The target was Activator of Hsp90 ATPase homologue 1/2-like C-terminal domain-containing protein, from Actinomycetes.

Target sequence: MTTADHDRIEREITIDAPVDRVWTLVSEPGWYINDKQITEHRIETRGEVTIVHDPTHGAFAMLVLELDEPRYAAFRWLIDADDPQSTSTLVEFWLTETDSGVVLKVAESGFASLDDSDANRRSRFEDHSDGWRIELELARDHLTRQDARA

Starting minibinder sequence: NEERIFELWQELGRLTYAIQETLRMLRHARKDPEGAELPVYMLEEMAKELRAEYMRVLDEFDRARQ

The two are predicted to dock like this:
């Protein structure tokens, strides 16, 4: 396999929830950094960088690129919290309304260009590939819970 | 006060690195316990302790910035 084969992840899920509820979740930087369930995160700004504090994984740094409510959100996921010029992956979300809910699509790309060893780039790609499946399922379960539908 | 805020931020960074390394080791150990450098139970306890310290430092960091 070449590095081009480990550059882009695409996943999607159908969520039986109104688009504004799905948007409220996915427009939050780092909403997808969880342990077993969707949690709220401590978020702060350091210059142009958004810092997301997660009690399971620690601190993560992101750039908010675009919020085109309610259709599209884009972030850069930085390697180094103290260096906004560090290499990063691009994380994009698309929301498409349907008659009964929302199709949420995610793409994360740029793994092959990260400034890291080949082994670490592959490991990050593989971890995120499995992670996106899990996190989309958590999002659906969270957004369609009984208390969310009341 | 600014010096303390900076030191707390530095500690959050060190703890983040340690947590993420421990979780990486834990993922490996769960998939291949016999090949792992440390047993799963030890890595789980290390992660638990690091997370607790992270939260204590984060609370102090938030208070120092108030």

All structures and binding outcomes here were computed, and none was measured.

## Step 1: Leu12Pro

Leu12, in the binder's first helix, only grazed target His53. With proline there, the design ranked far worse than the starting baseline and could not be placed reliably on the target. Proline lacks the backbone NH that a helix uses for hydrogen bonding, so it probably distorted helix 1.

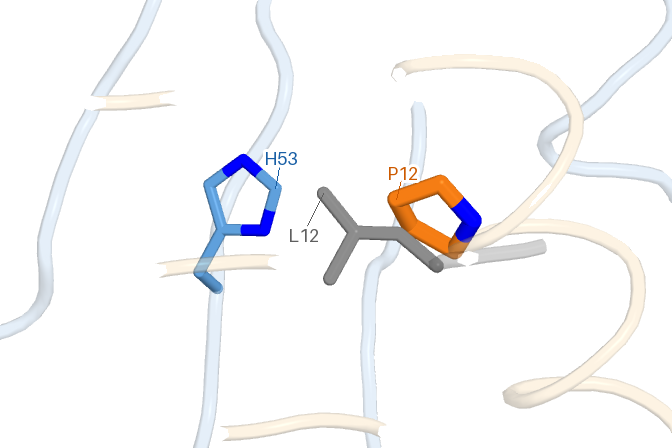
Leu12Pro near target His53, with the old side chain gray, the new one orange and the target residue blue. These views use one predicted model apiece and draw its polar contacts as dashes; only those that persist from model to model count as bonds in the text.

## Step 2: Tyr54Met

Binder Tyr54, in helix 2, lay against target Gly58 and hydrogen-bonded to target His53 and the backbone of Ala59. Methionine was expected to hurt greatly. No dependable binding pose emerged, perhaps because methionine offers neither a flat ring nor a hydroxyl for those bonds.

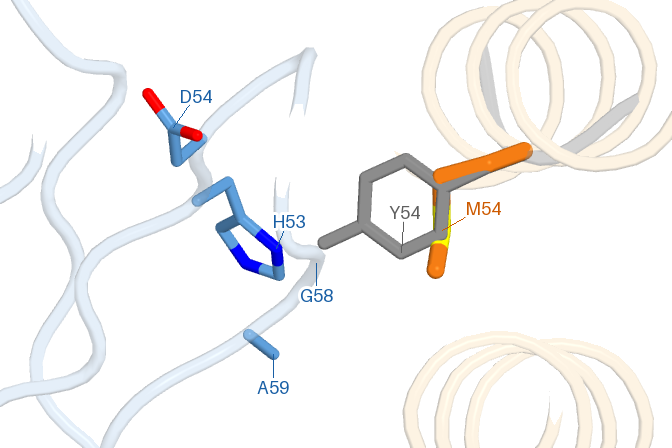
Tyr54Met laid onto the baseline pose, with target His53, Asp54, Gly58 and Ala59.

## Step 3: Leu58Gly

Glycine replaced Leu58 of helix 2, which rested against target His53. The variant ranked far worse, and its position on the target became uncertain. Losing the side chain likely cost packing, while glycine's flexibility may have loosened the helix.

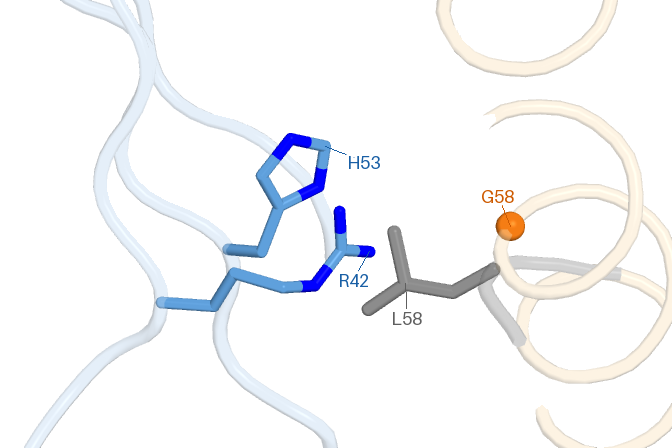
Leu58Gly with target Arg42 and His53.

## Step 4: Tyr54Asn

Binder Tyr54, the partner of target His53, Gly58 and Ala59, was changed to asparagine. This ranked far worse and gave no convincing complex. Asparagine can form hydrogen bonds but is much shorter. Together with methionine, it suggested that the site needed both tyrosine's ring and its far-reaching hydroxyl.

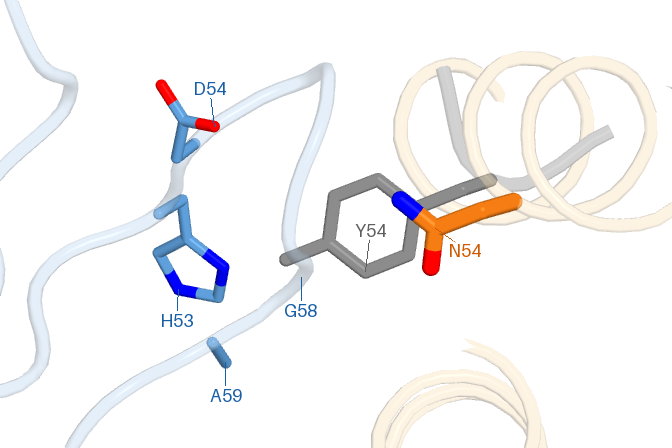
Tyr54Asn with target His53, Asp54, Gly58 and Ala59.

## Step 5: Leu23Tyr

In helix 1, Leu23 touched target His57. Substituting tyrosine was expected to hurt badly. The binder had no reliable placement afterwards, possibly because the larger, rigid ring did not fit where leucine had.

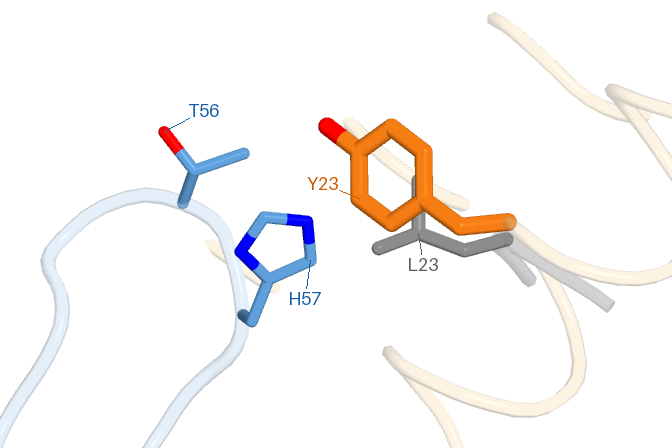
Leu23Tyr beside target Thr56 and His57.

## Step 6: Asp62Gln

Asp62, in helix 2, formed a salt bridge with target Arg42. The glutamine variant ranked far worse, with no trustworthy pose. Losing the negative charge was the likeliest cause, although glutamine's extra length could also have mattered.

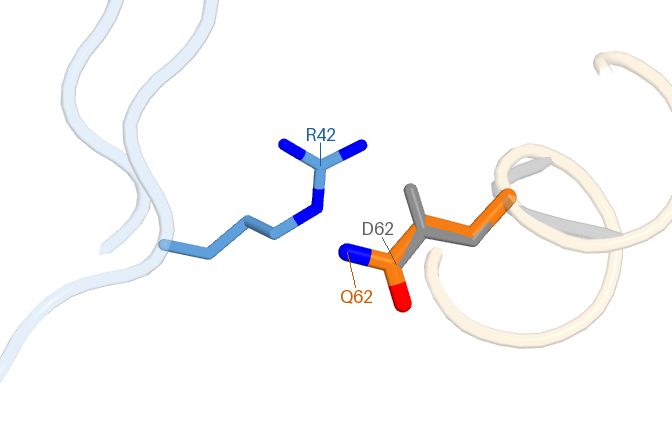
Asp62Gln laid onto the baseline pose, with target Arg42.

## Step 7: Phe6Glu

Phe6, early in helix 1, had no lasting contact with the target. With glutamate in its place, the design ranked far better and became the baseline.

Glu6 formed a salt bridge with target Arg46, so the gain plausibly came from turning an idle hydrophobic side chain into a charge partner. Elsewhere, binder Phe61 came to rest on target Glu44, while binder Thr16 and Gln20 lost their packing against target Ala59 and Phe60, respectively.

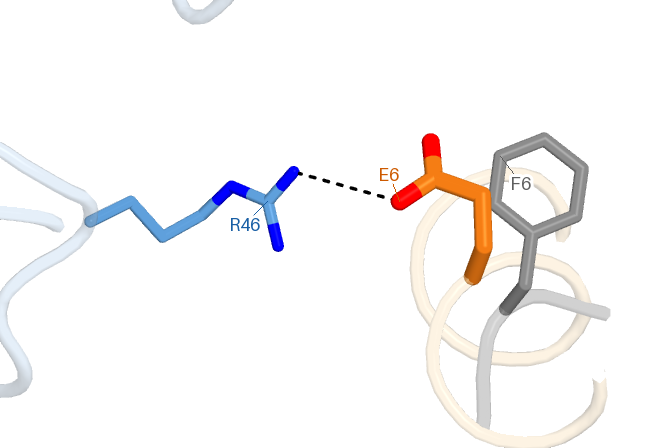
Phe6Glu with target Arg46.

## Step 8: Met55Phe

Binder Met55, in helix 2, sat against target Pro55. Phenylalanine ranked far worse than the new baseline.

The ring still touched that proline, but other contacts shifted. Binder Asp59 lost a salt bridge to target Arg42, and binder Phe61 left target Glu44. Target Asp82 gained a hydrogen bond from binder Gln10 but also a like-charged neighbor in binder Glu6. The stiff ring may have displaced the binder where flexible methionine could adapt.

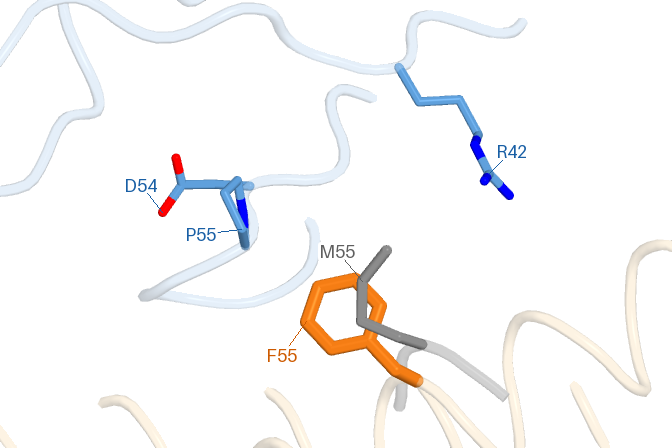
Met55Phe with target Arg42, Asp54 and Pro55.

## Step 9: Trp9Phe

Trp9 of helix 1 nestled against target Arg46, Ile51, Ala81 and Asp82, and hydrogen-bonded to the last. Phenylalanine ranked about the same, and the baseline kept tryptophan.

Phe9 retained only the contacts with target Arg46 and Ile51, while binder Thr16 regained its packing on target Ala59. An aromatic ring over the arginine and isoleucine seemed to supply most of this position's value.

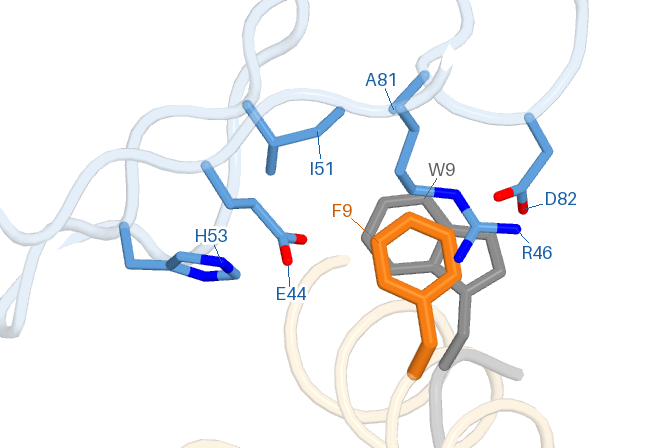
Trp9Phe among target Glu44, Arg46, Ile51, His53, Ala81 and Asp82.

## Step 10: Ala47Leu

Ala47, in helix 2, made no consistent target contact. Leucine there was expected to hurt greatly. It made no such contact either, so the interface did not explain the result. Crowding within the binder was one possibility.

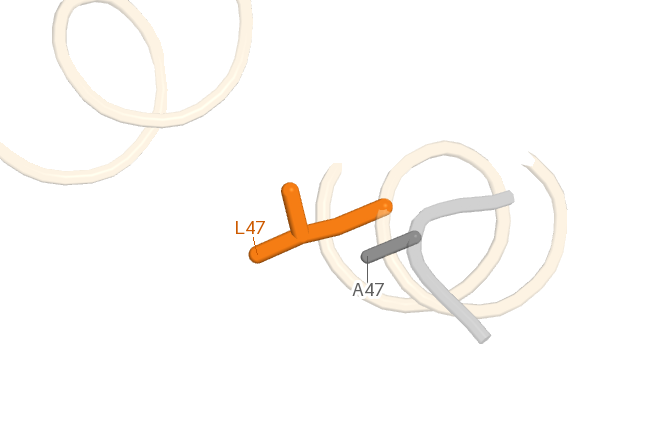
Ala47Leu, with no target residue close enough to be drawn.

## Step 11: Leu12Pro

Proline again replaced binder Leu12, which brushed target His53, this time in the baseline carrying Glu6. The design ranked far worse. Pro12 had no stable target contact, and binder Trp9 traded its packing on target Ala81 for His53. That shift was consistent with a distorted first helix.

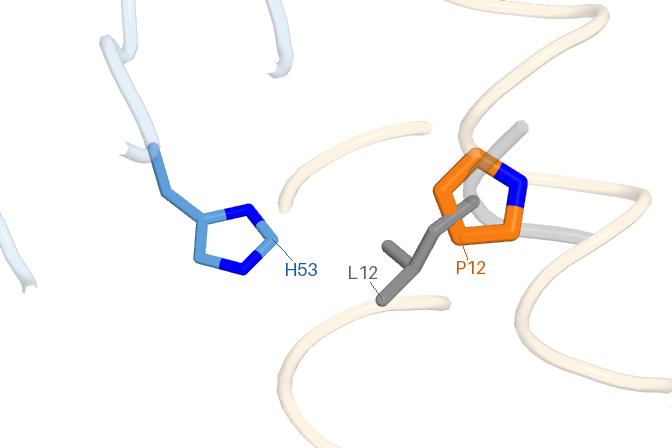
Leu12Pro beside target His53.

## Step 12: Gln20Asn

Gln20, in helix 1, hydrogen-bonded to the backbone of target His57. Shortening it to asparagine was expected to hurt.

The bond survived, but binder Asp59 lost its bridge to target Arg42, and binder Phe61 lost contact with target Glu44. Like charges also drew together: binder Glu6 with target Asp82, and binder Arg65 with target Arg42. Keeping the bond with a shorter side chain may have pulled the binder out of position.

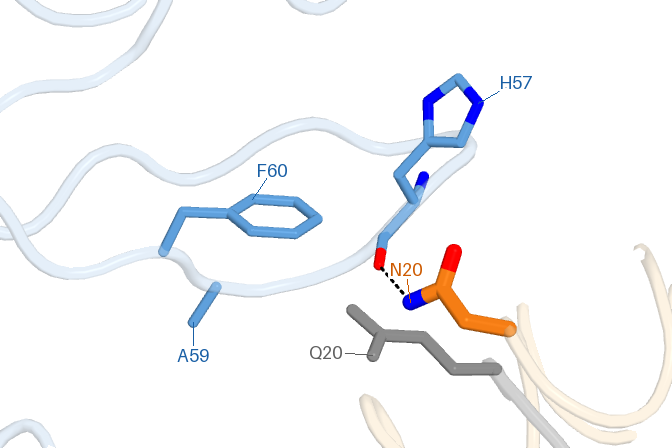
Gln20Asn with target His57, Ala59 and Phe60.

## Step 13: Gln20His

Histidine next replaced binder Gln20 at its bond to the backbone of target His57. The variant ranked far worse. His20 kept the bond and added packing against target Phe60, so the contacts did not account for the drop. Both substitutions suggested that glutamine's length and flexibility mattered.

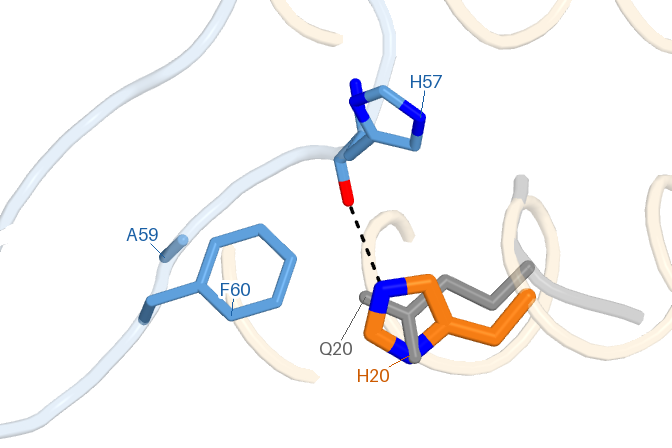
Gln20His with target His57, Ala59 and Phe60.

## Step 14: Arg51Val

Arg51 of helix 2 lay along Thr56, in a target loop, and hydrogen-bonded to its backbone. Valine ranked far worse, leaving the binding pose unresolved. Its short, branched side chain cannot donate that bond and probably could not reach the loop.

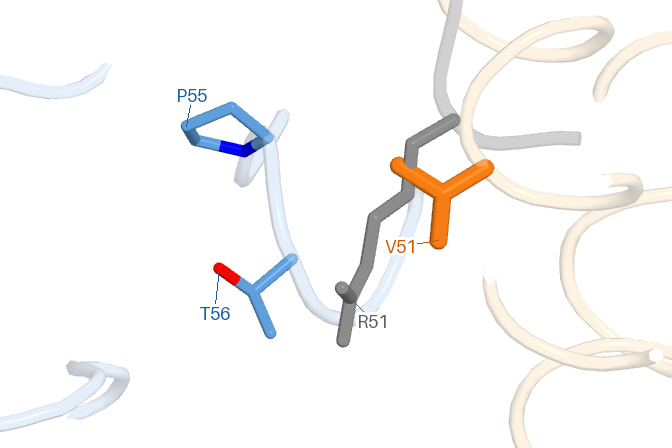
Arg51Val with target Pro55 and Thr56.

## Step 15: Phe61Glu

Phe61, in helix 2, leaned on target Glu44. Glutamate was expected to help, and this substitution joined Glu6 in the baseline.

The contacts offered no clear explanation, since Glu61 sat near the like charge of target Glu44. A similar pairing between binder Asp62 and that glutamate disappeared, but it had also vanished in steps 9 and 12 without a gain. A polar residue may simply have suited this charged patch better than a hydrophobic ring.

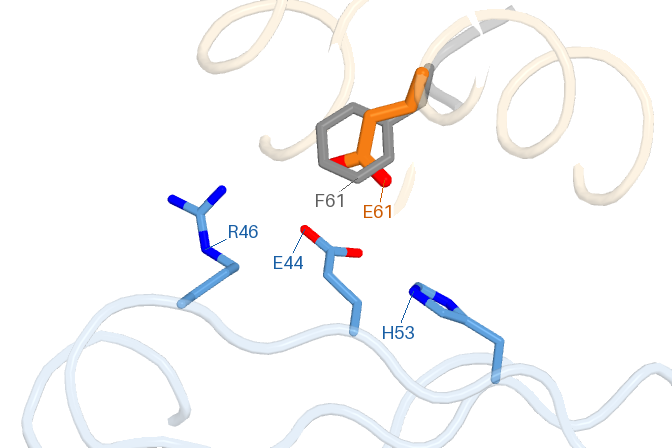
Phe61Glu with target Glu44, Arg46 and His53.

## Step 16: Arg65Glu

Near the end of helix 2, Arg65 lay against target Glu44 and formed a salt bridge with it. Glutamate ranked far worse than the updated baseline and yielded no credible pose. Reversing the charge presumably turned attraction into repulsion.

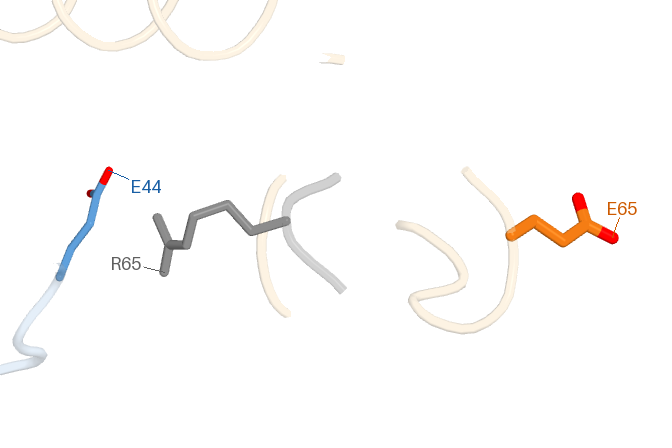
Arg65Glu laid onto the baseline pose, with target Glu44.

## Step 17: Arg65Lys

Lysine replaced binder Arg65, the salt-bridge partner of target Glu44. The substitution was expected to hurt severely, and the binder could not be positioned with confidence. Positive charge alone was apparently insufficient: arginine's reach and broad, flat guanidinium group may both have been needed.

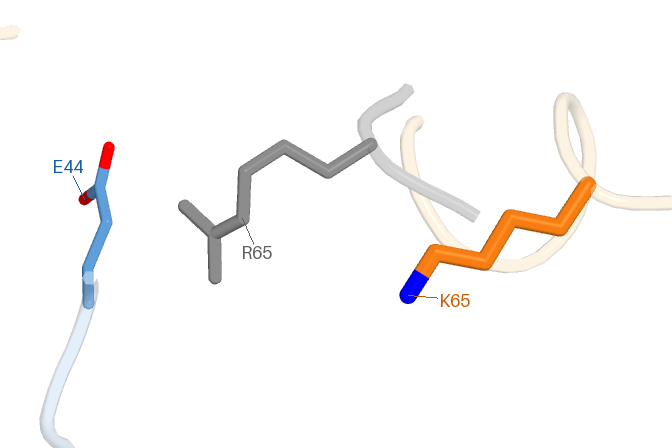
Arg65Lys laid onto the baseline pose, with target Glu44.

## Step 18: Glu6Gln

Binder Glu6, salt-bridged to target Arg46, was changed to glutamine. The ranking was essentially unchanged, and glutamate stayed.

Gln6 hydrogen-bonded to the same arginine, which also gained a salt bridge from binder Glu61. Either a polar contact was enough at position 6, or Glu61 made up for the missing charge.

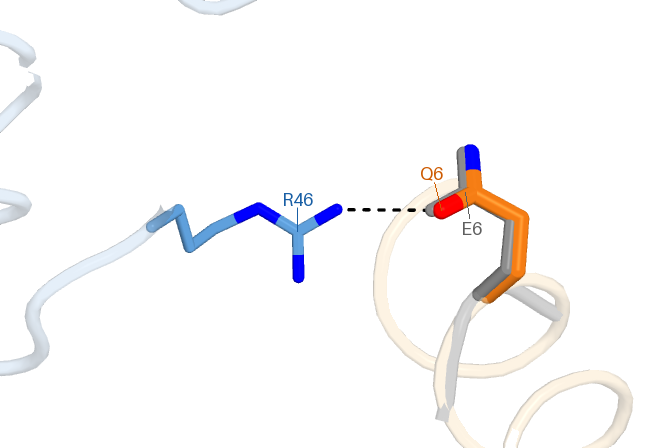
Glu6Gln with target Arg46.

## Final design

The best design overall came from step 15 and carried Phe6Glu and Phe61Glu. It ranked far better than the start, with a confidently predicted interface.

Final sequence: NEERIEELWQELGRLTYAIQETLRMLRHARKDPEGAELPVYMLEEMAKELRAEYMRVLDEEDRARQ

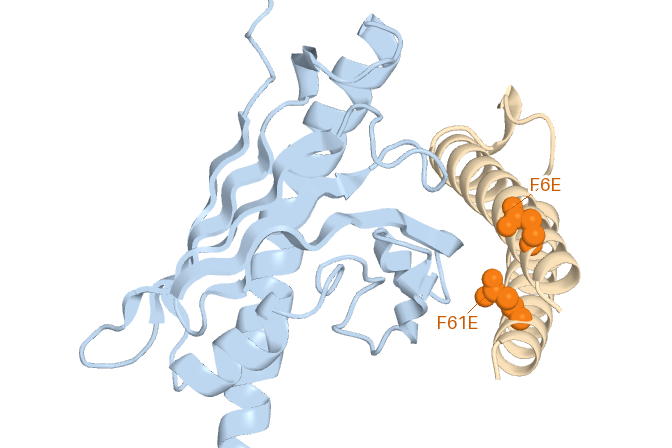
The final complex, with the target pale blue, the binder pale orange and the Phe6Glu and Phe61Glu side chains as orange spheres.

## What this target wants from a binder

The predictions favored a close fit along the target's His53 to Ala59 stretch, with hydrogen bonds to its backbone. On the binder, that meant tyrosine at 54, long hydrogen-bonding side chains in Gln20 and Arg51, and nonaromatic packing from Met55 and Leu58. Binder Thr16 and Ile19 also touched this stretch but were never varied.

At the target's charged strands, the predictions favored binder Asp62 opposite target Arg42, which binder Asp59 also engaged, and specifically arginine at binder position 65 opposite target Glu44. Target Arg46 was well served by glutamate or glutamine at binder position 6 and tryptophan or phenylalanine at 9. Glutamate was preferred to phenylalanine at binder position 61, for uncertain reasons.

The binder changes predicted to hurt included helix breakers at 12 and 58, added bulk at 23, 47 and 55, and loss of the hydrogen-bonding or charged groups at 51, 54, 62 and 65. Even the conservative Gln20Asn and Arg65Lys were disfavored, suggesting that reach and shape mattered alongside chemical type.